Interviewer: What is the target, and where does the binder sit?

Designer: It is an SRPBCC domain-containing protein from Bacteroidota, possibly just one domain of it. Our nanobody sits on a patch of helix, strand and loop. Structures and outcomes alike are computed, so every judgment of binding comes from a modelled interface rather than a measurement.

Interviewer: The target sequence is: MKIPDKPVGLTKDAGWQFGLRKTVPYSLEAVWDFLFSAEGLKHWLGALEEELEIKKPFKTNEGVEGMIRLLTPYSHVRMSWKKNGWENISTVQVRVLNNGEKTTISFHHEKLLNEQQREEVQEYWNEKMTALETALAKTFEPK

The starting nanobody, our first template, is: EVQLVESGGGLVQAGGSLRLSCVASGITSLSPSMAWYRQPPGNERDWVATIYNQVLSYADSVKGRFTVSRDNAKNTLYLQMNSLEPEDTATYYCWDNNRRIWGQGTLVTVSS

This is the structural model for those sequences.
């Protein structure tokens, strides 16, 4: 049986991939509900012109086009994702995981066309995760 | 105890509109996931629409005609039904997906 020439860890259907995880000191329910609140969506998904609806195309103020394919509350969401100027459609999954009394937020971006797209989304999701952490702290840490 | 009470049903001609309400009592806020179901005469309950926080979903048979919404200040879930068809005739039920409780239902009859 011939071993594929592709880099180790690359799957046939996944293409180039990027993953980012961060653990925050809040409960899974609180984090997940924030992610899908009006404020939370603005931080990671972007501002929308219309209401978000499963299997209905959306476009953000940053020029991202997508569609929610699957939403399992308190677990994960999968969606298509296409940045303005891309020739291909990629896939994003956002997942939350219990980590003791804390919660790990996981972004996984797959079906990227090449390393350049991977580097673009790496910068993008790092920025979004930082914004989320700040927003969560403001929401759950009273002054 | 938590109760869901639907209202707004009635008789309407095809092409007409109705707005259903579901008021929740015994709680301080609606659950994040609320839904509408309907049971046509002699049939099983069919899913109609769900609202989970800021995300909506609809059965294919009602897309573009029905709109689910909520008013958290009033602990009320709504279903706006437009362009009603005789096939929409059913008892409509409110469902709290987090608490797993049903409302009592409100009858909608659409005449030709």

Numbering sequentially along each chain, what touches what?

Designer: The nanobody's CDR2, from Tyr52 to Tyr58, meets the target's stretch from Trp32 to Leu41, its loop from Glu51 to Ile54, and its Leu71 and Pro73.

Interviewer: Mutations are all in the nanobody. What does p.Tyr52Arg do?

Designer: It is predicted to weaken binding greatly. Tyr52 hydrogen-bonds to the target's Trp32 and Asp33 and rests against Trp32, Phe36, Leu71 and Pro73. With arginine, no reliable complex emerges. A long, charged side chain probably suits this largely nonpolar patch poorly.

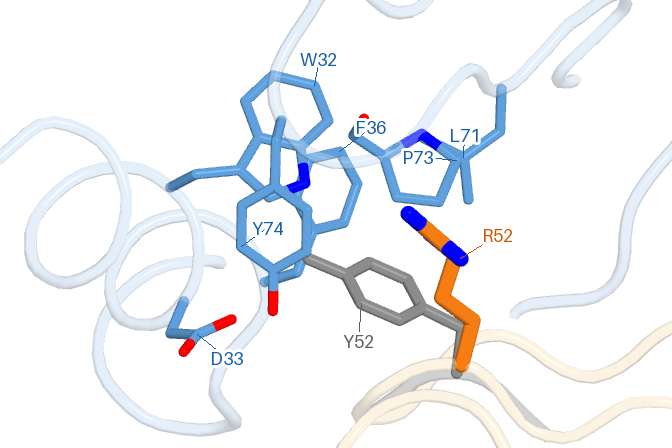
p.Tyr52Arg overlaid on the template's pose near Trp32, Asp33 and Pro73, with the old side chain gray, the new one orange and target residues blue. Here and below, any dashes link polar atoms that lie close in one sampled model; the text counts only contacts that most of the models share.

Interviewer: And p.Tyr52Gly?

Designer: That is expected to hurt badly. The model cannot place the mutant with confidence. Glycine leaves nothing to cover the patch and may also loosen the loop.

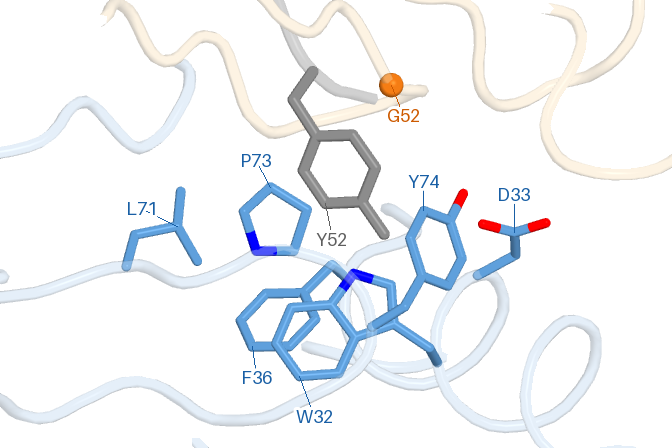
p.Tyr52Gly beside the target's Trp32, Phe36 and Pro73.

Interviewer: What about p.Tyr52Thr?

Designer: It is predicted to be beneficial, and becomes the template. Threonine keeps only the Pro73 contact, but other nanobody residues gain: Pro32 in CDR1 meets the target's Asp33, Asn53 hydrogen-bonds to Asp33, and Gln54 lies against Phe36. A compact side chain may let its neighbours settle closer.

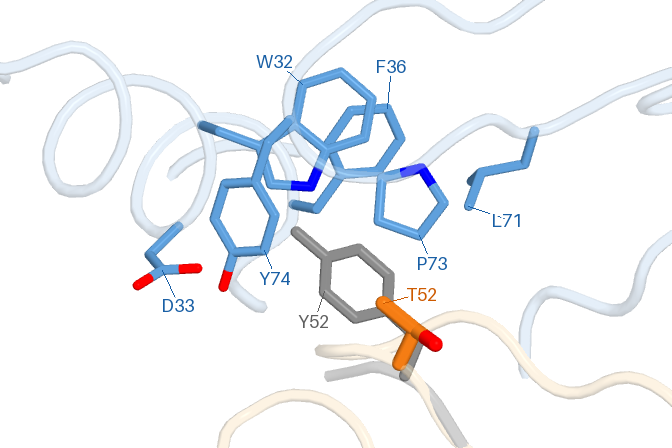
p.Tyr52Thr with the target's Trp32, Asp33 and Pro73.

Interviewer: How does p.Asn53Glu/p.Leu56Gly fare?

Designer: The pair is predicted to be strongly deleterious. In the template, Asn53 hydrogen-bonds to the target's Trp32 and Asp33, while Leu56 lies against Glu51 and Glu53 and pairs its backbone with Leu52 and Ile54. The mutant has no dependable placement. Glutamate could repel Asp33 and glycine could slacken the pairing; their effects can't be separated.

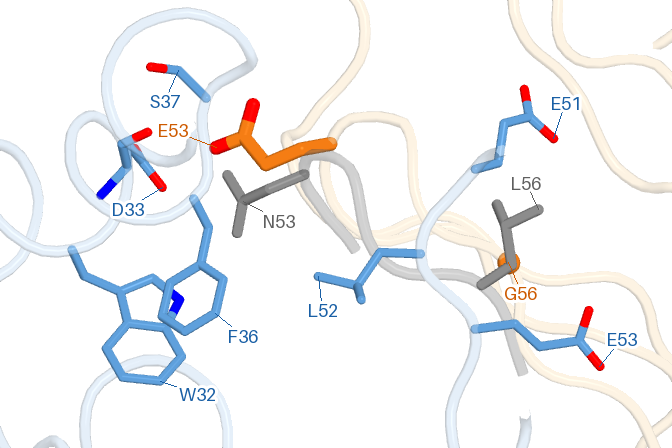
p.Asn53Glu/p.Leu56Gly overlaid on the template's pose near Asp33, Glu51 and Glu53.

Interviewer: And p.Thr52Tyr/p.Asn98Asp?

Designer: Predicted binding weakens sharply. Thr52 touches the target's Pro73, and Asn98, in CDR3, grazes Tyr74; after the change the arrangement is uncertain. Restoring tyrosine undoes the earlier gain, but the starting nanobody docks with it. This mutant differs from the start only by Asp98, which suggests the added charge is unwelcome.

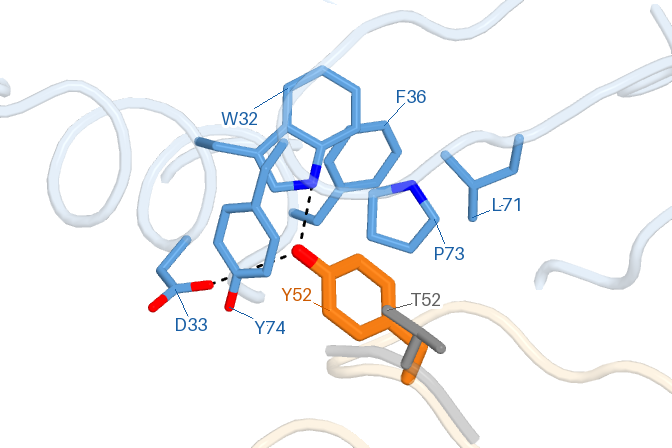
p.Thr52Tyr among the target's Trp32, Pro73 and Tyr74.

Interviewer: What happens with p.Ser57Thr?

Designer: It is expected to hurt severely. Ser57 sits against the target's Ile54, and adding a methyl group leaves no convincing complex. Crowding beside the paired backbones is possible, but the contacts don't explain so large an effect.

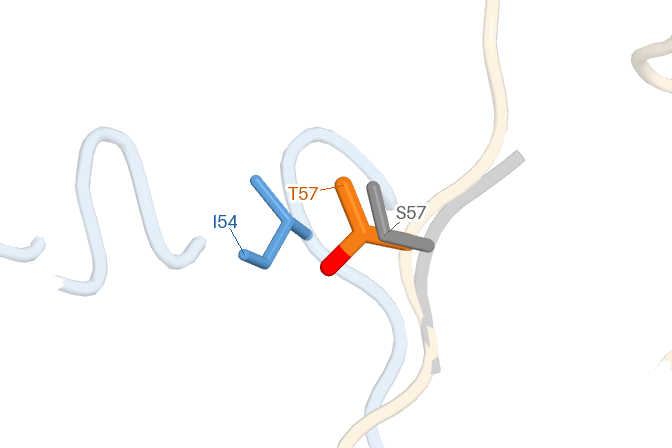
p.Ser57Thr next to the target's Ile54.

Interviewer: And p.Thr52Ile/p.Arg100Lys?

Designer: Together they are predicted to strengthen binding, and both pass into the template. Ile52 keeps the target's Pro73 and reaches Leu71, a natural partner for a nonpolar side chain. Neither arginine nor lysine at CDR3 position 100 touches the target consistently. Isoleucine looks the likelier contributor, though neither mutation appears alone.

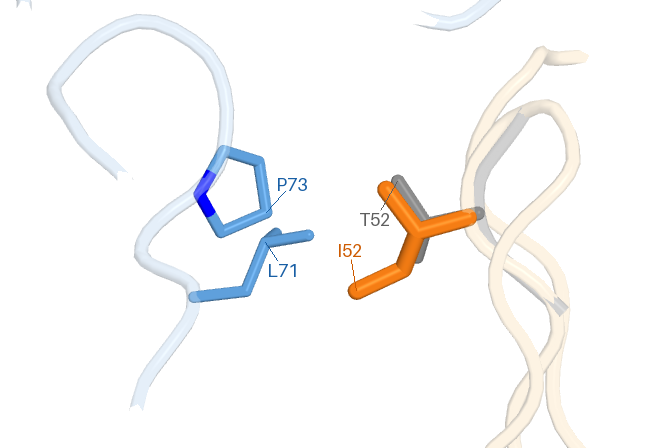
p.Thr52Ile with the target's Leu71 and Pro73.

Interviewer: What does p.Asn53Leu do?

Designer: It is predicted to be deleterious. Leucine contacts the target's Asp33 and Phe36 but cannot make asparagine's hydrogen bonds to Trp32 and Asp33. A hydrogen bond that this template has between its Asn98 and the target's Tyr74 also disappears.

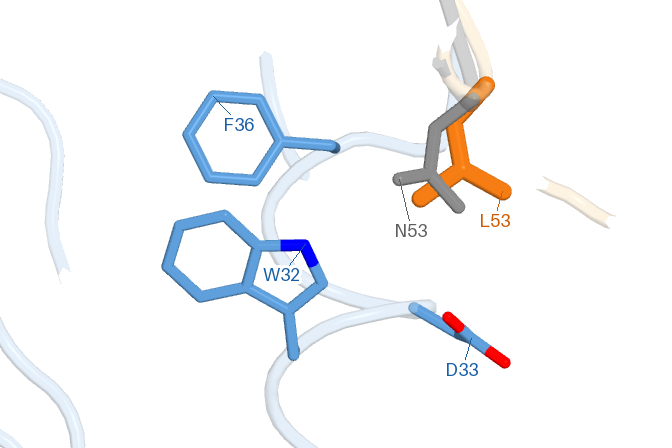
p.Asn53Leu near the target's Trp32, Asp33 and Phe36.

Interviewer: And p.Asn53Ile?

Designer: This one is expected to hurt a great deal. It makes the same trade of hydrogen bonds for packing. In addition, the nanobody's Gln54 loses its backbone bond to the target's Phe36, and Val55 loses touch with the target's Ile68. Branching close to the backbone may displace the loop.

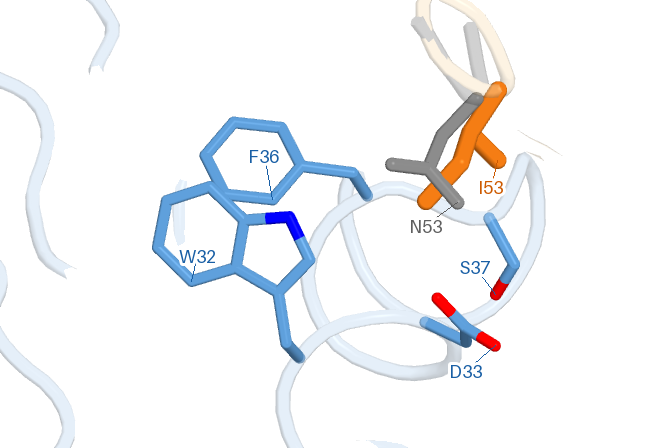
p.Asn53Ile near the target's Asp33, Phe36 and Ser37.

Interviewer: How about p.Pro32Ile/p.Leu56Asp?

Designer: The prediction is strongly deleterious. The nanobody's Pro32 normally rests on the target's Asp33, and Leu56 on Glu51 and Glu53, but this mutant finds no settled position. Aspartate beside two glutamates plausibly causes repulsion, although losing proline could matter too.

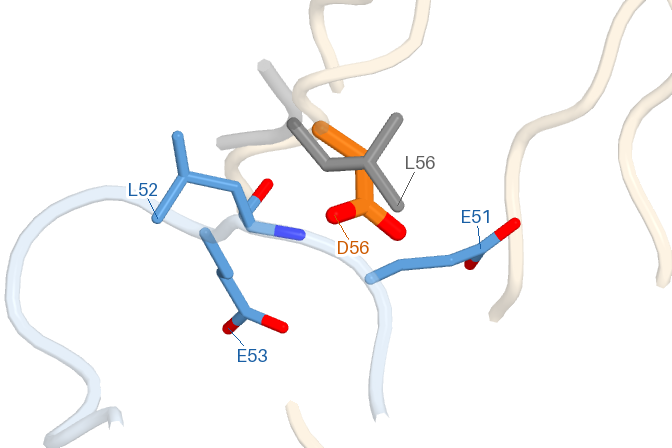
p.Leu56Asp overlaid on the template's pose beside Glu51, Leu52 and Glu53.

Interviewer: And p.Pro32Asn/p.Val55Lys?

Designer: They are predicted to weaken binding drastically. Val55 nestles among the target's Phe36, Leu52, Ile54, Ile68 and Leu71, and the mutant yields no trustworthy pose. Burying a charge in that hydrophobic pocket is probably costly, but replacing Pro32, which touches the target's Asp33, may share the blame.

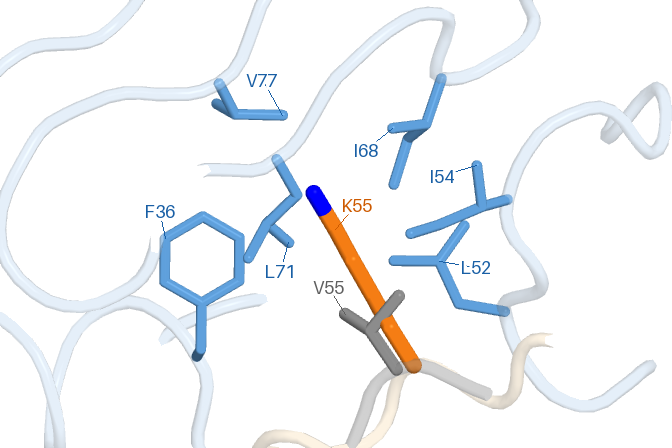
p.Val55Lys overlaid on the template's pose among Phe36, Leu52, Ile54, Ile68 and Leu71.

Interviewer: What about p.Pro32Thr/p.Val55Ile?

Designer: That combination is expected to hurt. Ile55 keeps valine's partners, and Thr32 exchanges proline's contact with the target's Asp33 for a hydrogen bond to Tyr74. However, the nanobody's Ile52 loses Leu71, and Asn98 loses its own bond to Tyr74. Either mutation could be nudging the nanobody aside.

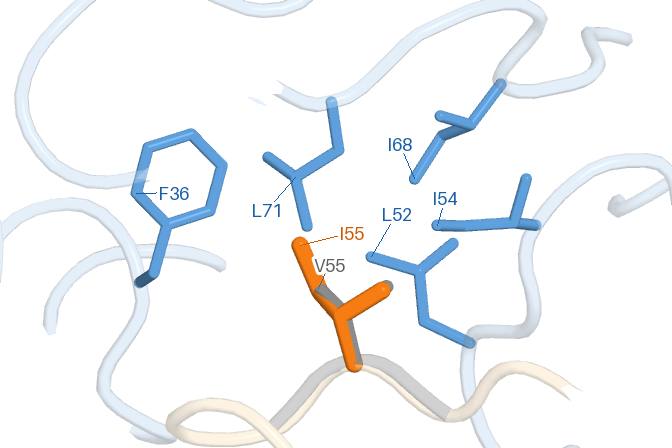
p.Val55Ile among the target's Phe36, Leu52, Ile54, Ile68 and Leu71.

Interviewer: And p.Asn53Arg?

Designer: A large weakening of binding is predicted. Asparagine's bonds to the target's Trp32 and Asp33 give way to a complex the model cannot resolve. Arginine could pair with aspartate in principle, but is probably too long for this spot.

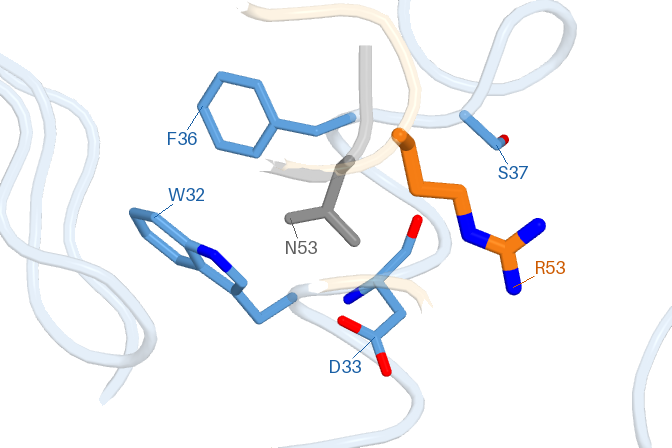
p.Asn53Arg by the target's Trp32, Asp33 and Phe36.

Interviewer: What does p.Ile52His do?

Designer: It is predicted to be beneficial, so histidine joins the template. It gives up the target's Leu71, keeps Pro73, adds Tyr74 and hydrogen-bonds to Trp32, while Asn53 loses its bond to that tryptophan. A small polar ring seems to combine packing and bonding without tyrosine's bulk.

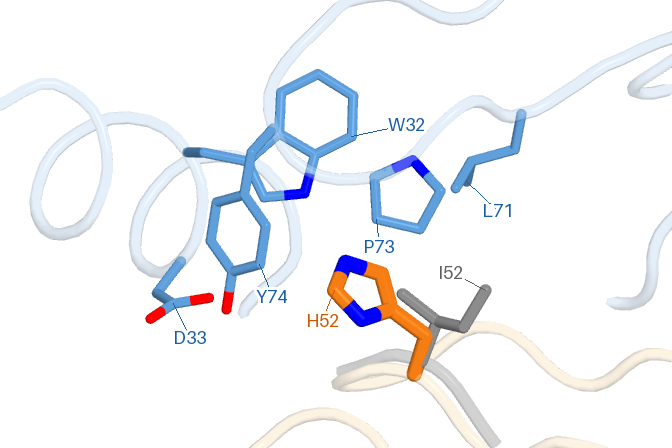
p.Ile52His with the target's Trp32, Pro73 and Tyr74.

Interviewer: And p.Thr28Asp?

Designer: It is predicted to be neutral, and the template stays as it is. Neither residue at this CDR1 position makes a lasting target contact, which probably explains why the charge matters little.

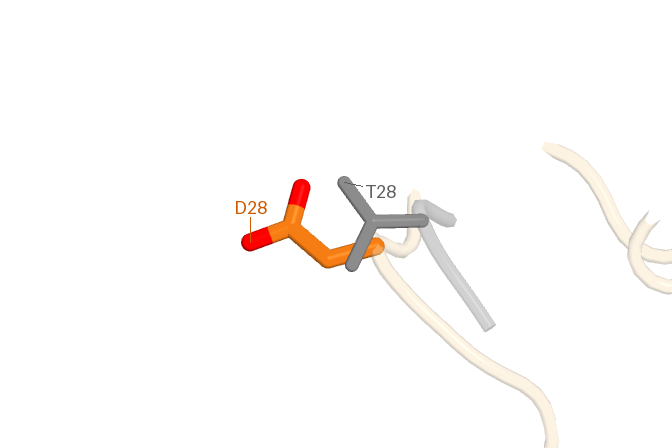
p.Thr28Asp, with no target residue close enough to draw.

Interviewer: How does p.Leu56His/p.Tyr58Trp fare?

Designer: It is expected to hurt heavily. Leu56 and Tyr58 both lean on the target's Glu53, with Leu56 also touching Glu51, and the mutant's docking is unreliable. The new rings may disturb the adjacent backbone pairing, though I can't single out either.

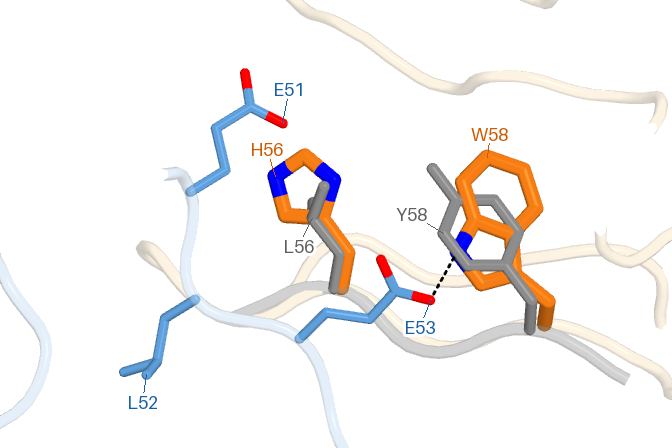
p.Leu56His/p.Tyr58Trp beside the target's Glu51, Leu52 and Glu53.

Interviewer: And p.Asn53Tyr?

Designer: It is predicted to be highly deleterious. Like asparagine, tyrosine hydrogen-bonds to the target's Asp33 and touches Asp33 and Phe36. Yet the nanobody's Pro32 loses Asp33, and Gln54 loses its backbone bond to Phe36. The ring apparently preserves its own contacts at its neighbours' expense.

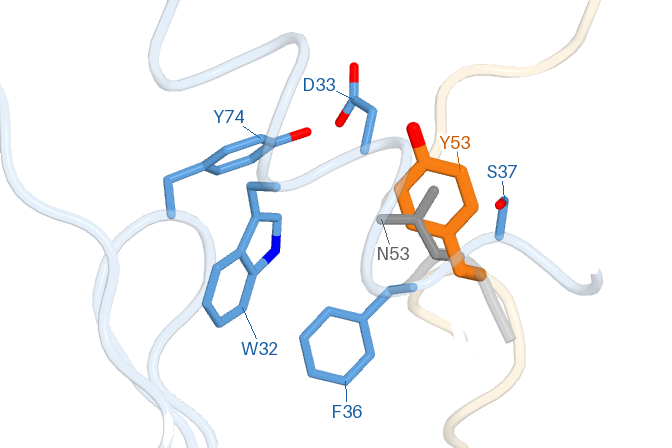
p.Asn53Tyr near the target's Trp32, Asp33 and Phe36.

Interviewer: Which design comes out best overall?

Designer: The one carrying p.Tyr52His/p.Arg100Lys relative to the start. It is predicted to bind far better, with a confidently modelled interface. Its sequence is: EVQLVESGGGLVQAGGSLRLSCVASGITSLSPSMAWYRQPPGNERDWVATIHNQVLSYADSVKGRFTVSRDNAKNTLYLQMNSLEPEDTATYYCWDNNRKIWGQGTLVTVSS

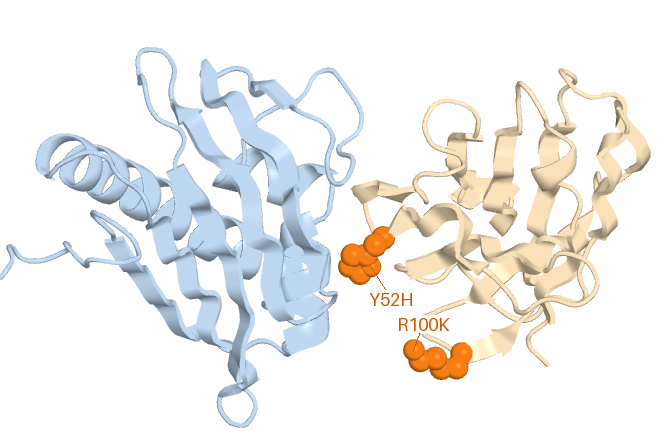
The final complex, with the target pale blue, the nanobody pale orange and side chains that differ from the start as orange spheres.

Interviewer: So what does this target want from a binder?

Designer: The predictions favor an interface carried by CDR2. Position 52 does best with histidine, bonding to the target's Trp32 and resting on Pro73 and Tyr74. Threonine and isoleucine also surpass tyrosine there, while arginine and glycine fare badly. Position 53 favors small, polar asparagine facing Asp33, over nonpolar or larger side chains.

They also favor keeping the backbone bonds from the nanobody's Gln54 to the target's Phe36, and from Leu56 to the target's Leu52 and Ile54, with Val55 in the hydrophobic pocket and serine at 57. The nanobody's Pro32, Tyr58 and Asn98 support the edges. Avoid added bulk at 53 and 57 and, more tentatively because those mutations come in pairs, charge in the pocket or acidic residues facing the target's Asp33, Glu51 and Glu53.